# Binding a strand and a helix on Pcc1

A lone tyrosine stands among the leucines and isoleucines of the binding site on the KEOPS complex Pcc1-like subunit from Methanocaldococcus. Our starting design, a 71-residue minibinder, lays its first helix against that tyrosine's helix and pairs its first strand with a target strand.

Target: MNSFNLVITFNSEEEAEVIYNAIYLEHIDSQIRSRAKMEREGKRIKIYVESEDLSILKASIYSYLRWISVSQNVFNLIKGR

Starting binder: MIKLELDITLSDGDPEKAKEFKKAALQAVKDFKEANPGVEVKFRFRYYDDEDIYQEEAEFFFEEEEEEEEQ

A model of the two together, with the target as the first chain:
Amino acid sequence: MNSFNLVITFNSEEEAEVIYNAIYLEHIDSQIRSRAKMEREGKRIKIYVESEDLSILKASIYSYLRWISVSQNVFNLIKGR
Amino acid sequence: MIKLELDITLSDGDPEKAKEFKKAALQAVKDFKEANPGVEVKFRFRYYDDEDIYQEEAEFFFEEEEEEEEQ
């Protein structure tokens, strides 16, 4: 079984909560193709994904990182970075 | 500062696919670093197969991607 753990530590709990909520629907949609878990703990978002299909697992890494990057950039723009 | 930790464990028996996966994961980290300058990255990659002759383990706790060829 192939898997990854992805943990992003943000600058504040507010940022982590906003980003978590922003990517939540994409995370739920990803569970159609893979076994994925995502939770927020303080300033951290923790993601675990497992799949027997390496292509799906690879795409999942790209998707989460891209979703987080876009959401984080929007968060910074709104807060006046 | 944002911190990115990515820990990958593969148990597929195809080492060439594992190498391709690692390269793709490092590219994803590179793209994240470009979007978030100054991010601290911890990257770990472990690969196991079912045969003794393929039992390799590669661990990288922090790795900076090489972006370019020499000019």
């Amino acid at each position: 079984m192939n898997s990854f753990n992805l943990v992003i530590t943000f600058n504040s709990e507010e940022e982590a909560e906003v980003i978590y909520n922003a990517i939540y629907l994409e995370h739920i949609d990803s569970q159609i193709r893979s076994r994925a878990k995502m939770e927020r703990e303080g300033k951290r978002i923790k993601i675990y994904v497992e799949s027997e299909d390496l292509s799906i697992l690879k795409a999942s890494i790209y998707s989460y990182l891209r979703w987080i990057s876009v959401s984080q950039n929007v968060f910074n723009l709104i807060k006046g970075r | 500062m944002i911190k990115l930790e990515l820990d990958i464990t593969l148990s597929d028996g195809d080492p060439e696919k594992a190498k391709e996966f690692k390269k793709a994961a490092l590219q994803a980290v590179k793209d994240f670093k470009e979007a978030n300058p100054g991010v601290e990255v911890k990257f770990r990659f472990r690969y196991y197969d079912d045969e003794d002759i393929y039992q390799e383990e590669a661990e990288f706790f922090f790795e900076e991607e090489e972006e370019e060829e020499e000019q």

All structures and binding effects here are computed, not measured. Each mutant carries several changes to the binder and is compared with the baseline, the best design so far.

## The paired strands and nearby loops

What happens with lysine in place of Ile2, methionine in place of Thr9 and leucine in place of Ser11?

Prediction: The mutant ranks about level, so the baseline stays. Lys2 trades contact with target Phe10 and Gln72 for backbone pairing with target Thr9. Met9 keeps its strand pairing, while Leu11 rests against target Met1 instead of hydrogen bonding to it.

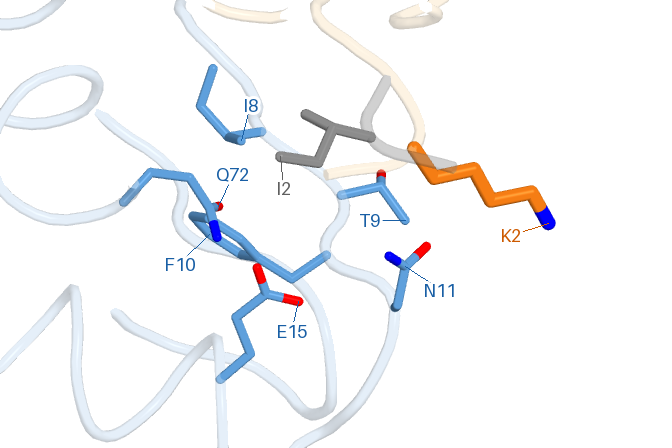
Lysine (orange) in place of Ile2 (gray), with target residues including Thr9, Phe10 and Gln72 in blue. In every panel, a dashed line is a polar contact in that particular model; the description keeps to bonds found in a majority of the models.

What about methionine in place of Leu6, valine in place of Ile8 and serine in place of Asp12?

Prediction: Predicted affinity hardly moves. Met6 reaches target Ile61 and Leu65, but the shorter Val8 loses target Ile61, and Ser12 loses a hydrogen bond to target Asn2. Gains and losses may cancel.

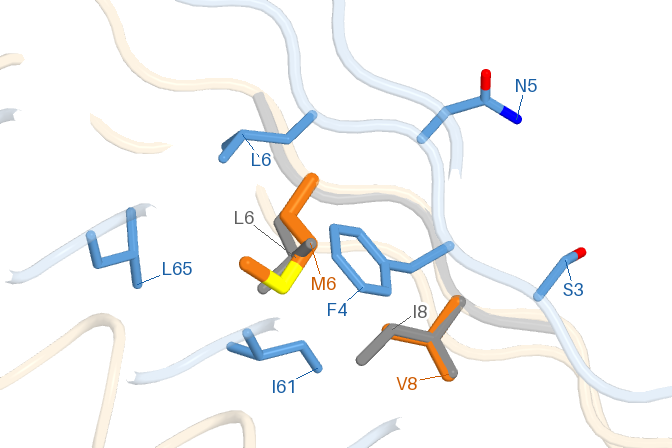
Methionine in place of Leu6 and valine in place of Ile8, near target Phe4, Ile61 and Leu65.

How does the binder fare with asparagine in place of Ser11 and arginine in place of Asn36?

Prediction: The pair is computed to be neutral. Arg36 hydrogen bonds to target Ser69 and Gln72, which Asn36 only grazes, while Asn11 gives up the bond to target Met1.

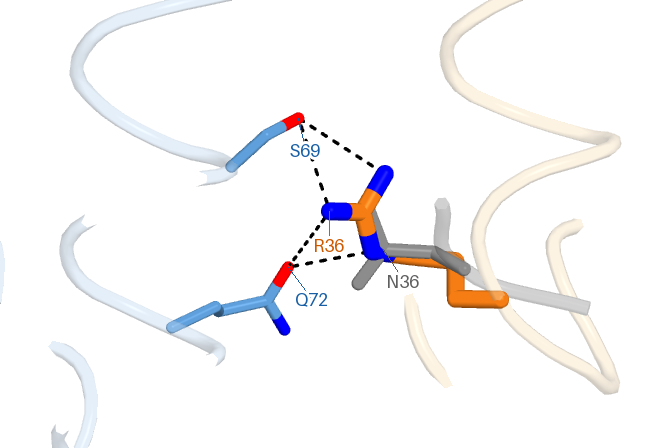
Arginine in place of Asn36, beside target Ser69 and Gln72.

## Where strand and helix meet the target

What follows from proline in place of Glu5, glycine in place of Ala25, histidine in place of Gln27 and leucine in place of Phe32?

Prediction: This mutant ranks far lower. No reliable bound arrangement emerges, so contacts cannot be compared. In the baseline, Glu5 pairs with target Val7, and Phe32 lies against target Leu65, Ile68 and Ser69. Proline lacks the backbone NH used in strand pairing and glycine tends to loosen helices, so either could contribute.

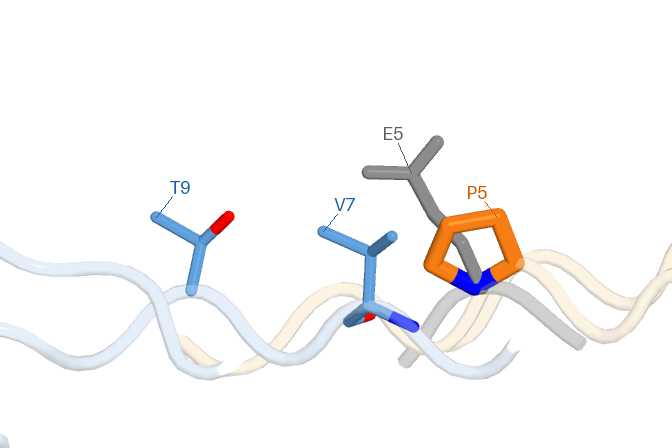
Proline in place of Glu5, with target Val7 and Thr9.

And phenylalanine in place of Met1, histidine in place of Leu10, tryptophan in place of Asp12 and serine in place of Asp31?

Prediction: Predicted affinity falls sharply. Phe1 and Trp12 lose backbone hydrogen bonds to target Asn11 and Asn2, respectively. His10 bonds to target Asn2 but sets a polar ring against target Leu54, possibly a poor match. Position 31 remains peripheral.

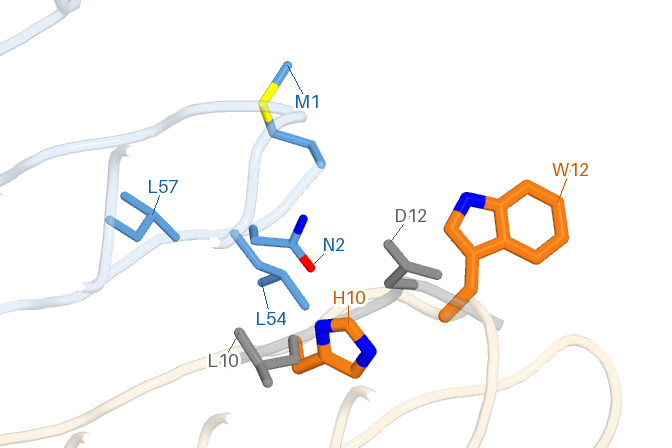
Histidine in place of Leu10 and tryptophan in place of Asp12, near target Met1, Asn2 and Leu54.

What comes of methionine in place of Leu6, threonine in place of Asp7 and phenylalanine in place of Leu10?

Prediction: The ranking is essentially unchanged. Met6 exchanges target Phe4 for Ile61, Thr7 still pairs with target Asn5, and Phe10 keeps leucine's partners, target Asn2 and Leu54.

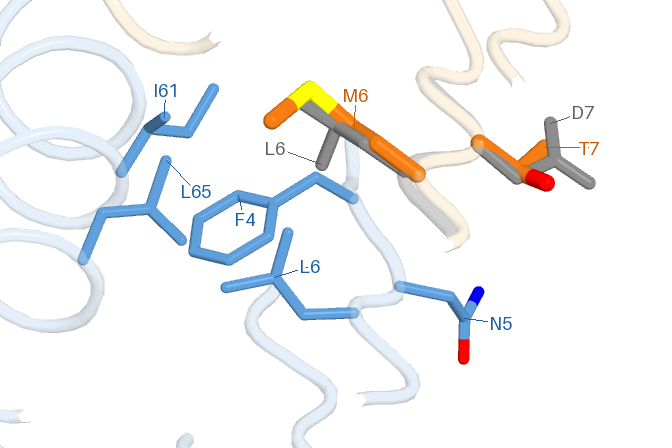
Methionine in place of Leu6 and threonine in place of Asp7, near target Phe4, Asn5 and Ile61.

Does anything shift with glutamine in place of both Lys3 and Asn36, and leucine in place of Ala28?

Prediction: Affinity is expected to stay similar. Gln3 preserves the backbone pairing with target Thr9, Leu28 touches target Ile61 as well as Tyr62, and Gln36 meets target Gln72. The added contact brings no evident reward.

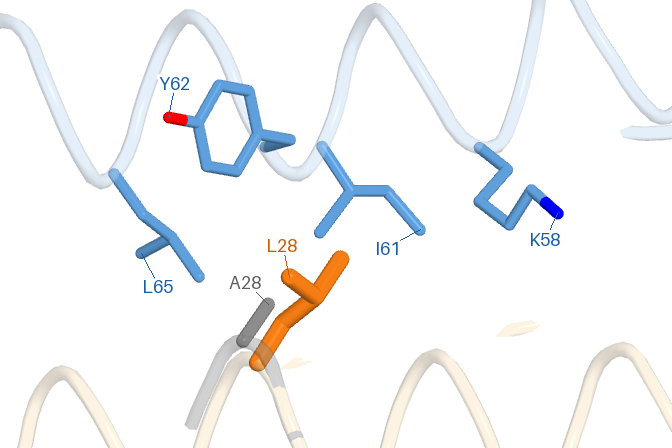
Leucine in place of Ala28, beside target Ile61 and Tyr62.

How about tyrosine in place of Ile2 and leucine in place of Ala35?

Prediction: The mutant ranks alongside the baseline. Tyr2 keeps target Phe10, loses target Gln72 and adds backbone pairing with target Thr9. Leu35, like alanine, merely brushes target Ser69.

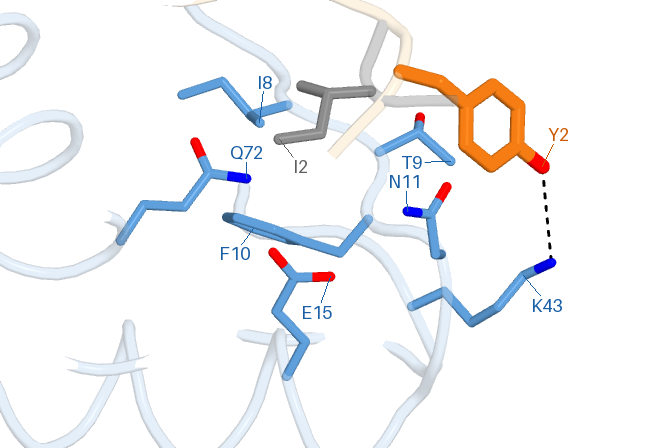
Tyrosine in place of Ile2, near target Thr9, Phe10 and Gln72.

What is the effect of phenylalanine in place of Leu4 and tyrosine in place of Leu6?

Prediction: The pair is computed to be strongly unfavorable. Both rings reach target Leu65 and retain target Leu6, though position 6 loses target Phe4. Those contacts hardly explain the drop; perhaps the rings crowd a space suited to leucine.

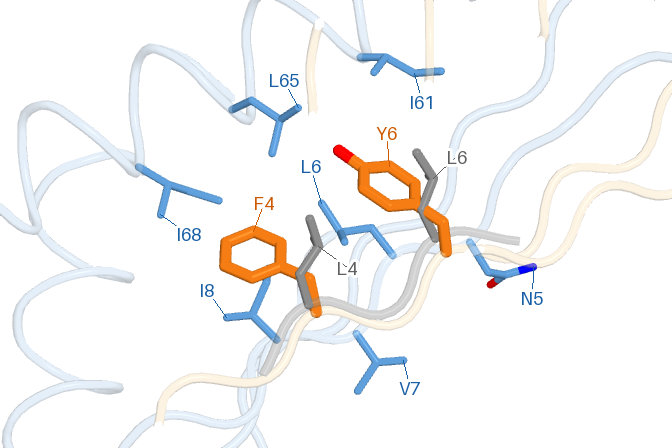
Phenylalanine in place of Leu4 and tyrosine in place of Leu6, among target Leu6, Ile8 and Leu65.

Do arginine in place of Glu5 and valine in place of Ala35 matter?

Prediction: Predicted affinity holds steady, and the starting design remains the baseline. Val35 settles against target Ser69. Arg5 reverses a charge yet still pairs with target Val7, presumably because that bond uses only backbone atoms.

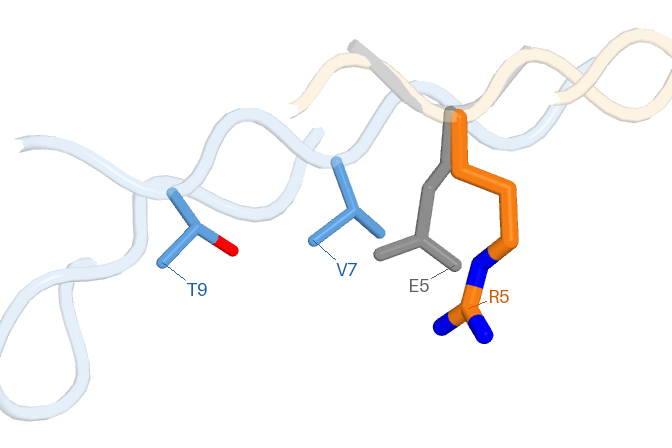
Arginine in place of Glu5, with target Val7 and Thr9.

## Around target Ser69 and Gln72

What happens with serine in place of Met1 and tyrosine in place of Phe32?

Prediction: The mutant ranks higher and becomes the baseline. Ser1 keeps the backbone bond to target Asn11. Tyr32 retains target Leu65 and Ser69, exchanges target Ile68 for Ile8, and hydrogen bonds to target Gln72. A hydroxyl-tipped ring plausibly suits this boundary between nonpolar and polar surface, although neither change is tested alone.

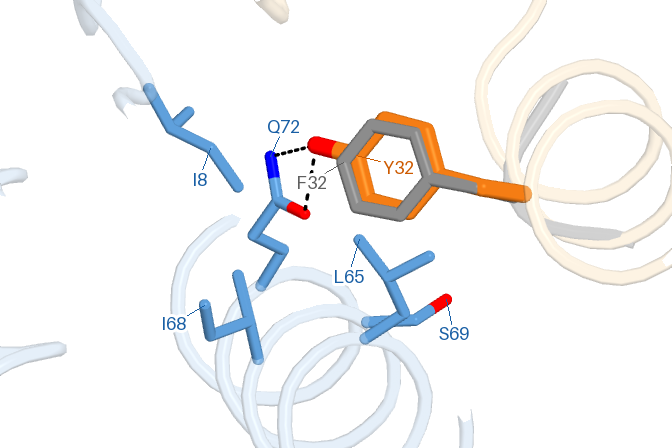
Tyrosine in place of Phe32, near target Ile8, Leu65, Ser69 and Gln72.

What about isoleucine in place of Ser1, arginine in place of Lys17, and leucine in place of both Val29 and Tyr32?

Prediction: These changes are expected to reduce affinity. Ile1 gains target Ile8, Phe10 and Gln72, and Arg17 leans on target Leu54, while Leu29 finds no lasting partner. Leu32 only skims the target helix and loses the bond to its Gln72, and binder Asn36 loses a bond to target Ser69. The missing ring may outweigh the gains.

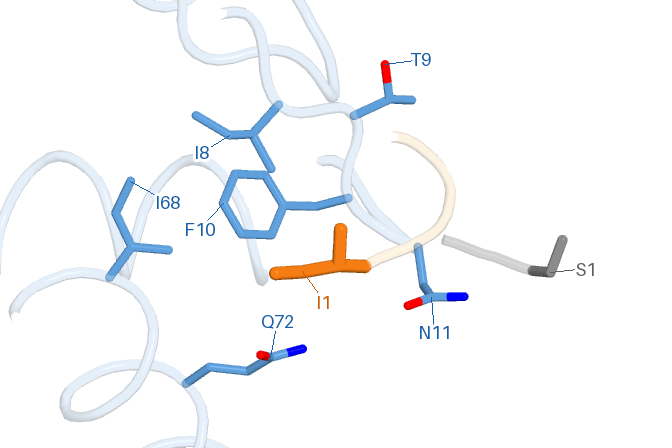
Isoleucine in place of Ser1, with the old binder overlaid on the new pose, near target Ile8, Phe10 and Gln72.

Where do threonine in place of Ile2, tyrosine in place of Leu4, leucine in place of Ile8 and serine in place of Asp12 lead?

Prediction: Predicted affinity falls steeply. Thr2 and Tyr4 both hydrogen bond to target Gln72, but binder Tyr32 no longer nestles against it. Leu8 shifts from target Ile61 to Phe4, and binder positions 11 and 12 lose backbone bonds to target Asn2. A ring at position 4 is again a suspect.

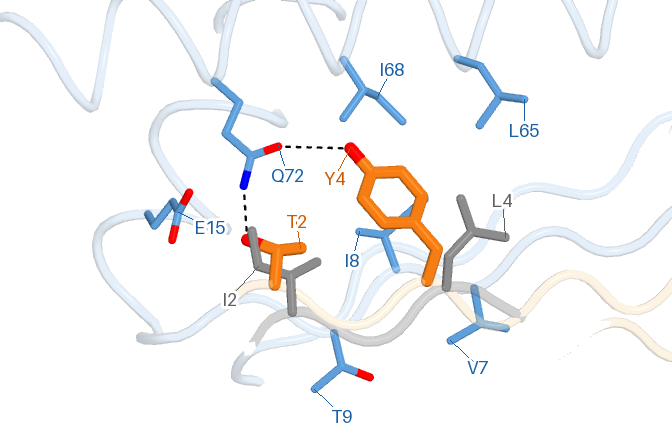
Tyrosine in place of Leu4 and threonine in place of Ile2, near target Ile8, Leu65 and Gln72.

How do glutamate in place of Lys3, serine in place of Asp7 and histidine in place of Asn36 fare?

Prediction: The trio is computed to be favorable and joins Ser1 and Tyr32 in the baseline. Glu3 and Ser7 preserve the strand pairing. His36 keeps the bond to target Ser69 and adds close contact with it and target Gln72. Binder Leu4 and Leu6 also gain target Leu65 and Ile61, respectively, suggesting a snugger overall fit.

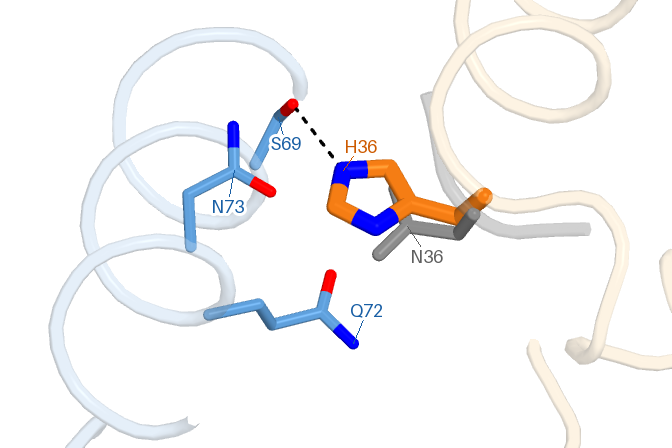
Histidine in place of Asn36, beside target Ser69, Gln72 and Asn73.

## The rim of the interface

What comes of methionine in place of Ile2, threonine in place of Pro15, glutamate in place of Ala35 and valine in place of Glu59?

Prediction: Predicted affinity rises, and all four changes are kept. Met2 holds target Phe10, adding contact with target Gln72 and a backbone bond to target Asn11. Glu35 hydrogen bonds to target Asn73, which alanine's side chain cannot do. Elsewhere, binder Asp12 gains a bond to target Asn2, and binder Leu6 loses target Ile61. Positions 15 and 59 lack stable target contacts, so any contribution from them is probably indirect.

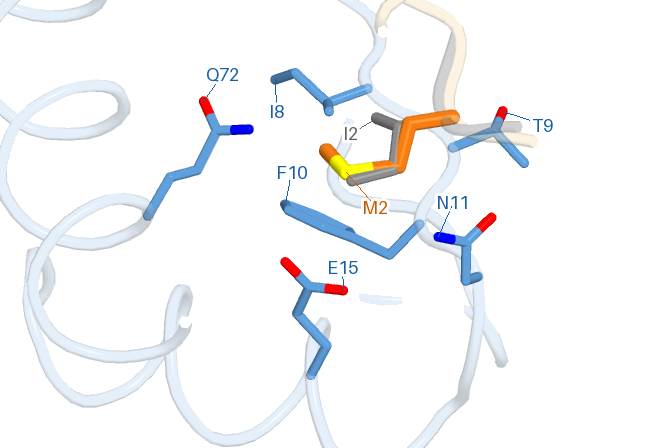
Methionine in place of Ile2, near target Phe10, Asn11 and Gln72.

And asparagine in place of Asp12, with lysine in place of Glu67?

Prediction: The mutant ranks about the same and is not kept. Asn12 removes a negative charge near target Glu52 but loses the bond to target Asn2, possibly an even trade. Neither residue at position 67 engages the target consistently.

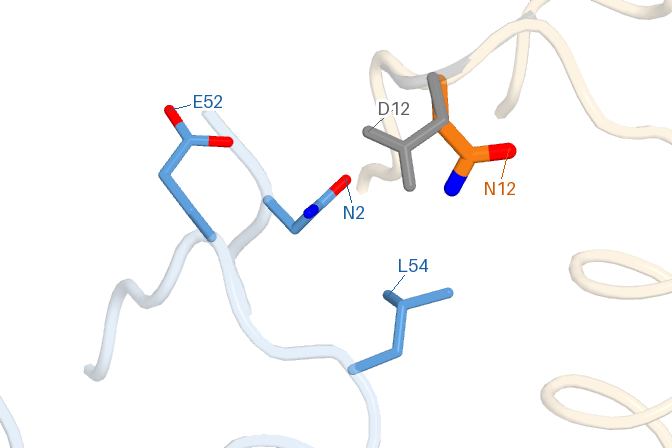
Asparagine in place of Asp12, with target Asn2, Glu52 and Leu54.

## The whole interface

The best design ranks far higher than the start and has a confidently predicted interface. It carries Ser1, Met2, Glu3, Ser7, Thr15, Tyr32, Glu35, His36 and Val59.

Final binder: SMELELSITLSDGDTEKAKEFKKAALQAVKDYKEEHPGVEVKFRFRYYDDEDIYQEEAVFFFEEEEEEEEQ

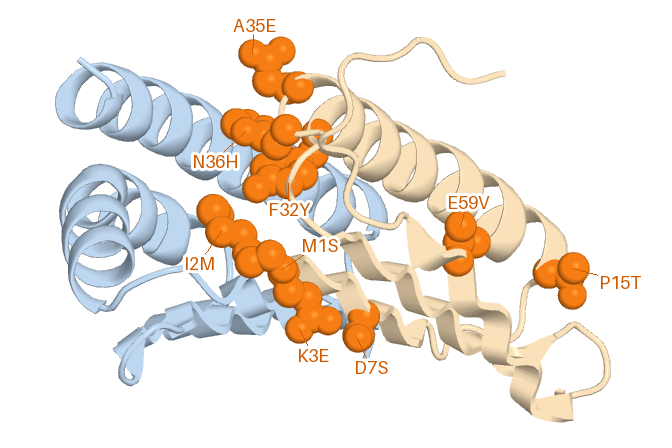
The final complex, with the target pale blue, the binder pale orange and side chains that differ from the start as orange spheres.

The predictions favor a binder strand whose positions 3, 5, 7 and 9 pair with target Thr9, Val7, Asn5 and Ser3. Side chains there can vary, though proline looks risky. Between them, aliphatic residues at binder positions 4, 6 and 8 cover the target's nonpolar surface, and position 10 accepts leucine or phenylalanine. Binder Phe21, never varied, lies against target Leu54, Leu57, Lys58 and Ile61, while binder Ala24 and Ala28 meet target Tyr62.

Around target Ser69, Gln72 and Asn73, the favored binder combines close fit with hydrogen bonds: methionine at 2, tyrosine at 32, glutamate at 35 and histidine at 36. Since the changes come in groups, these preferences are inferences. On the same footing, the predictions argue against rings at binder positions 4 and 6, leucine at 32, and histidine at 10 together with tryptophan at 12.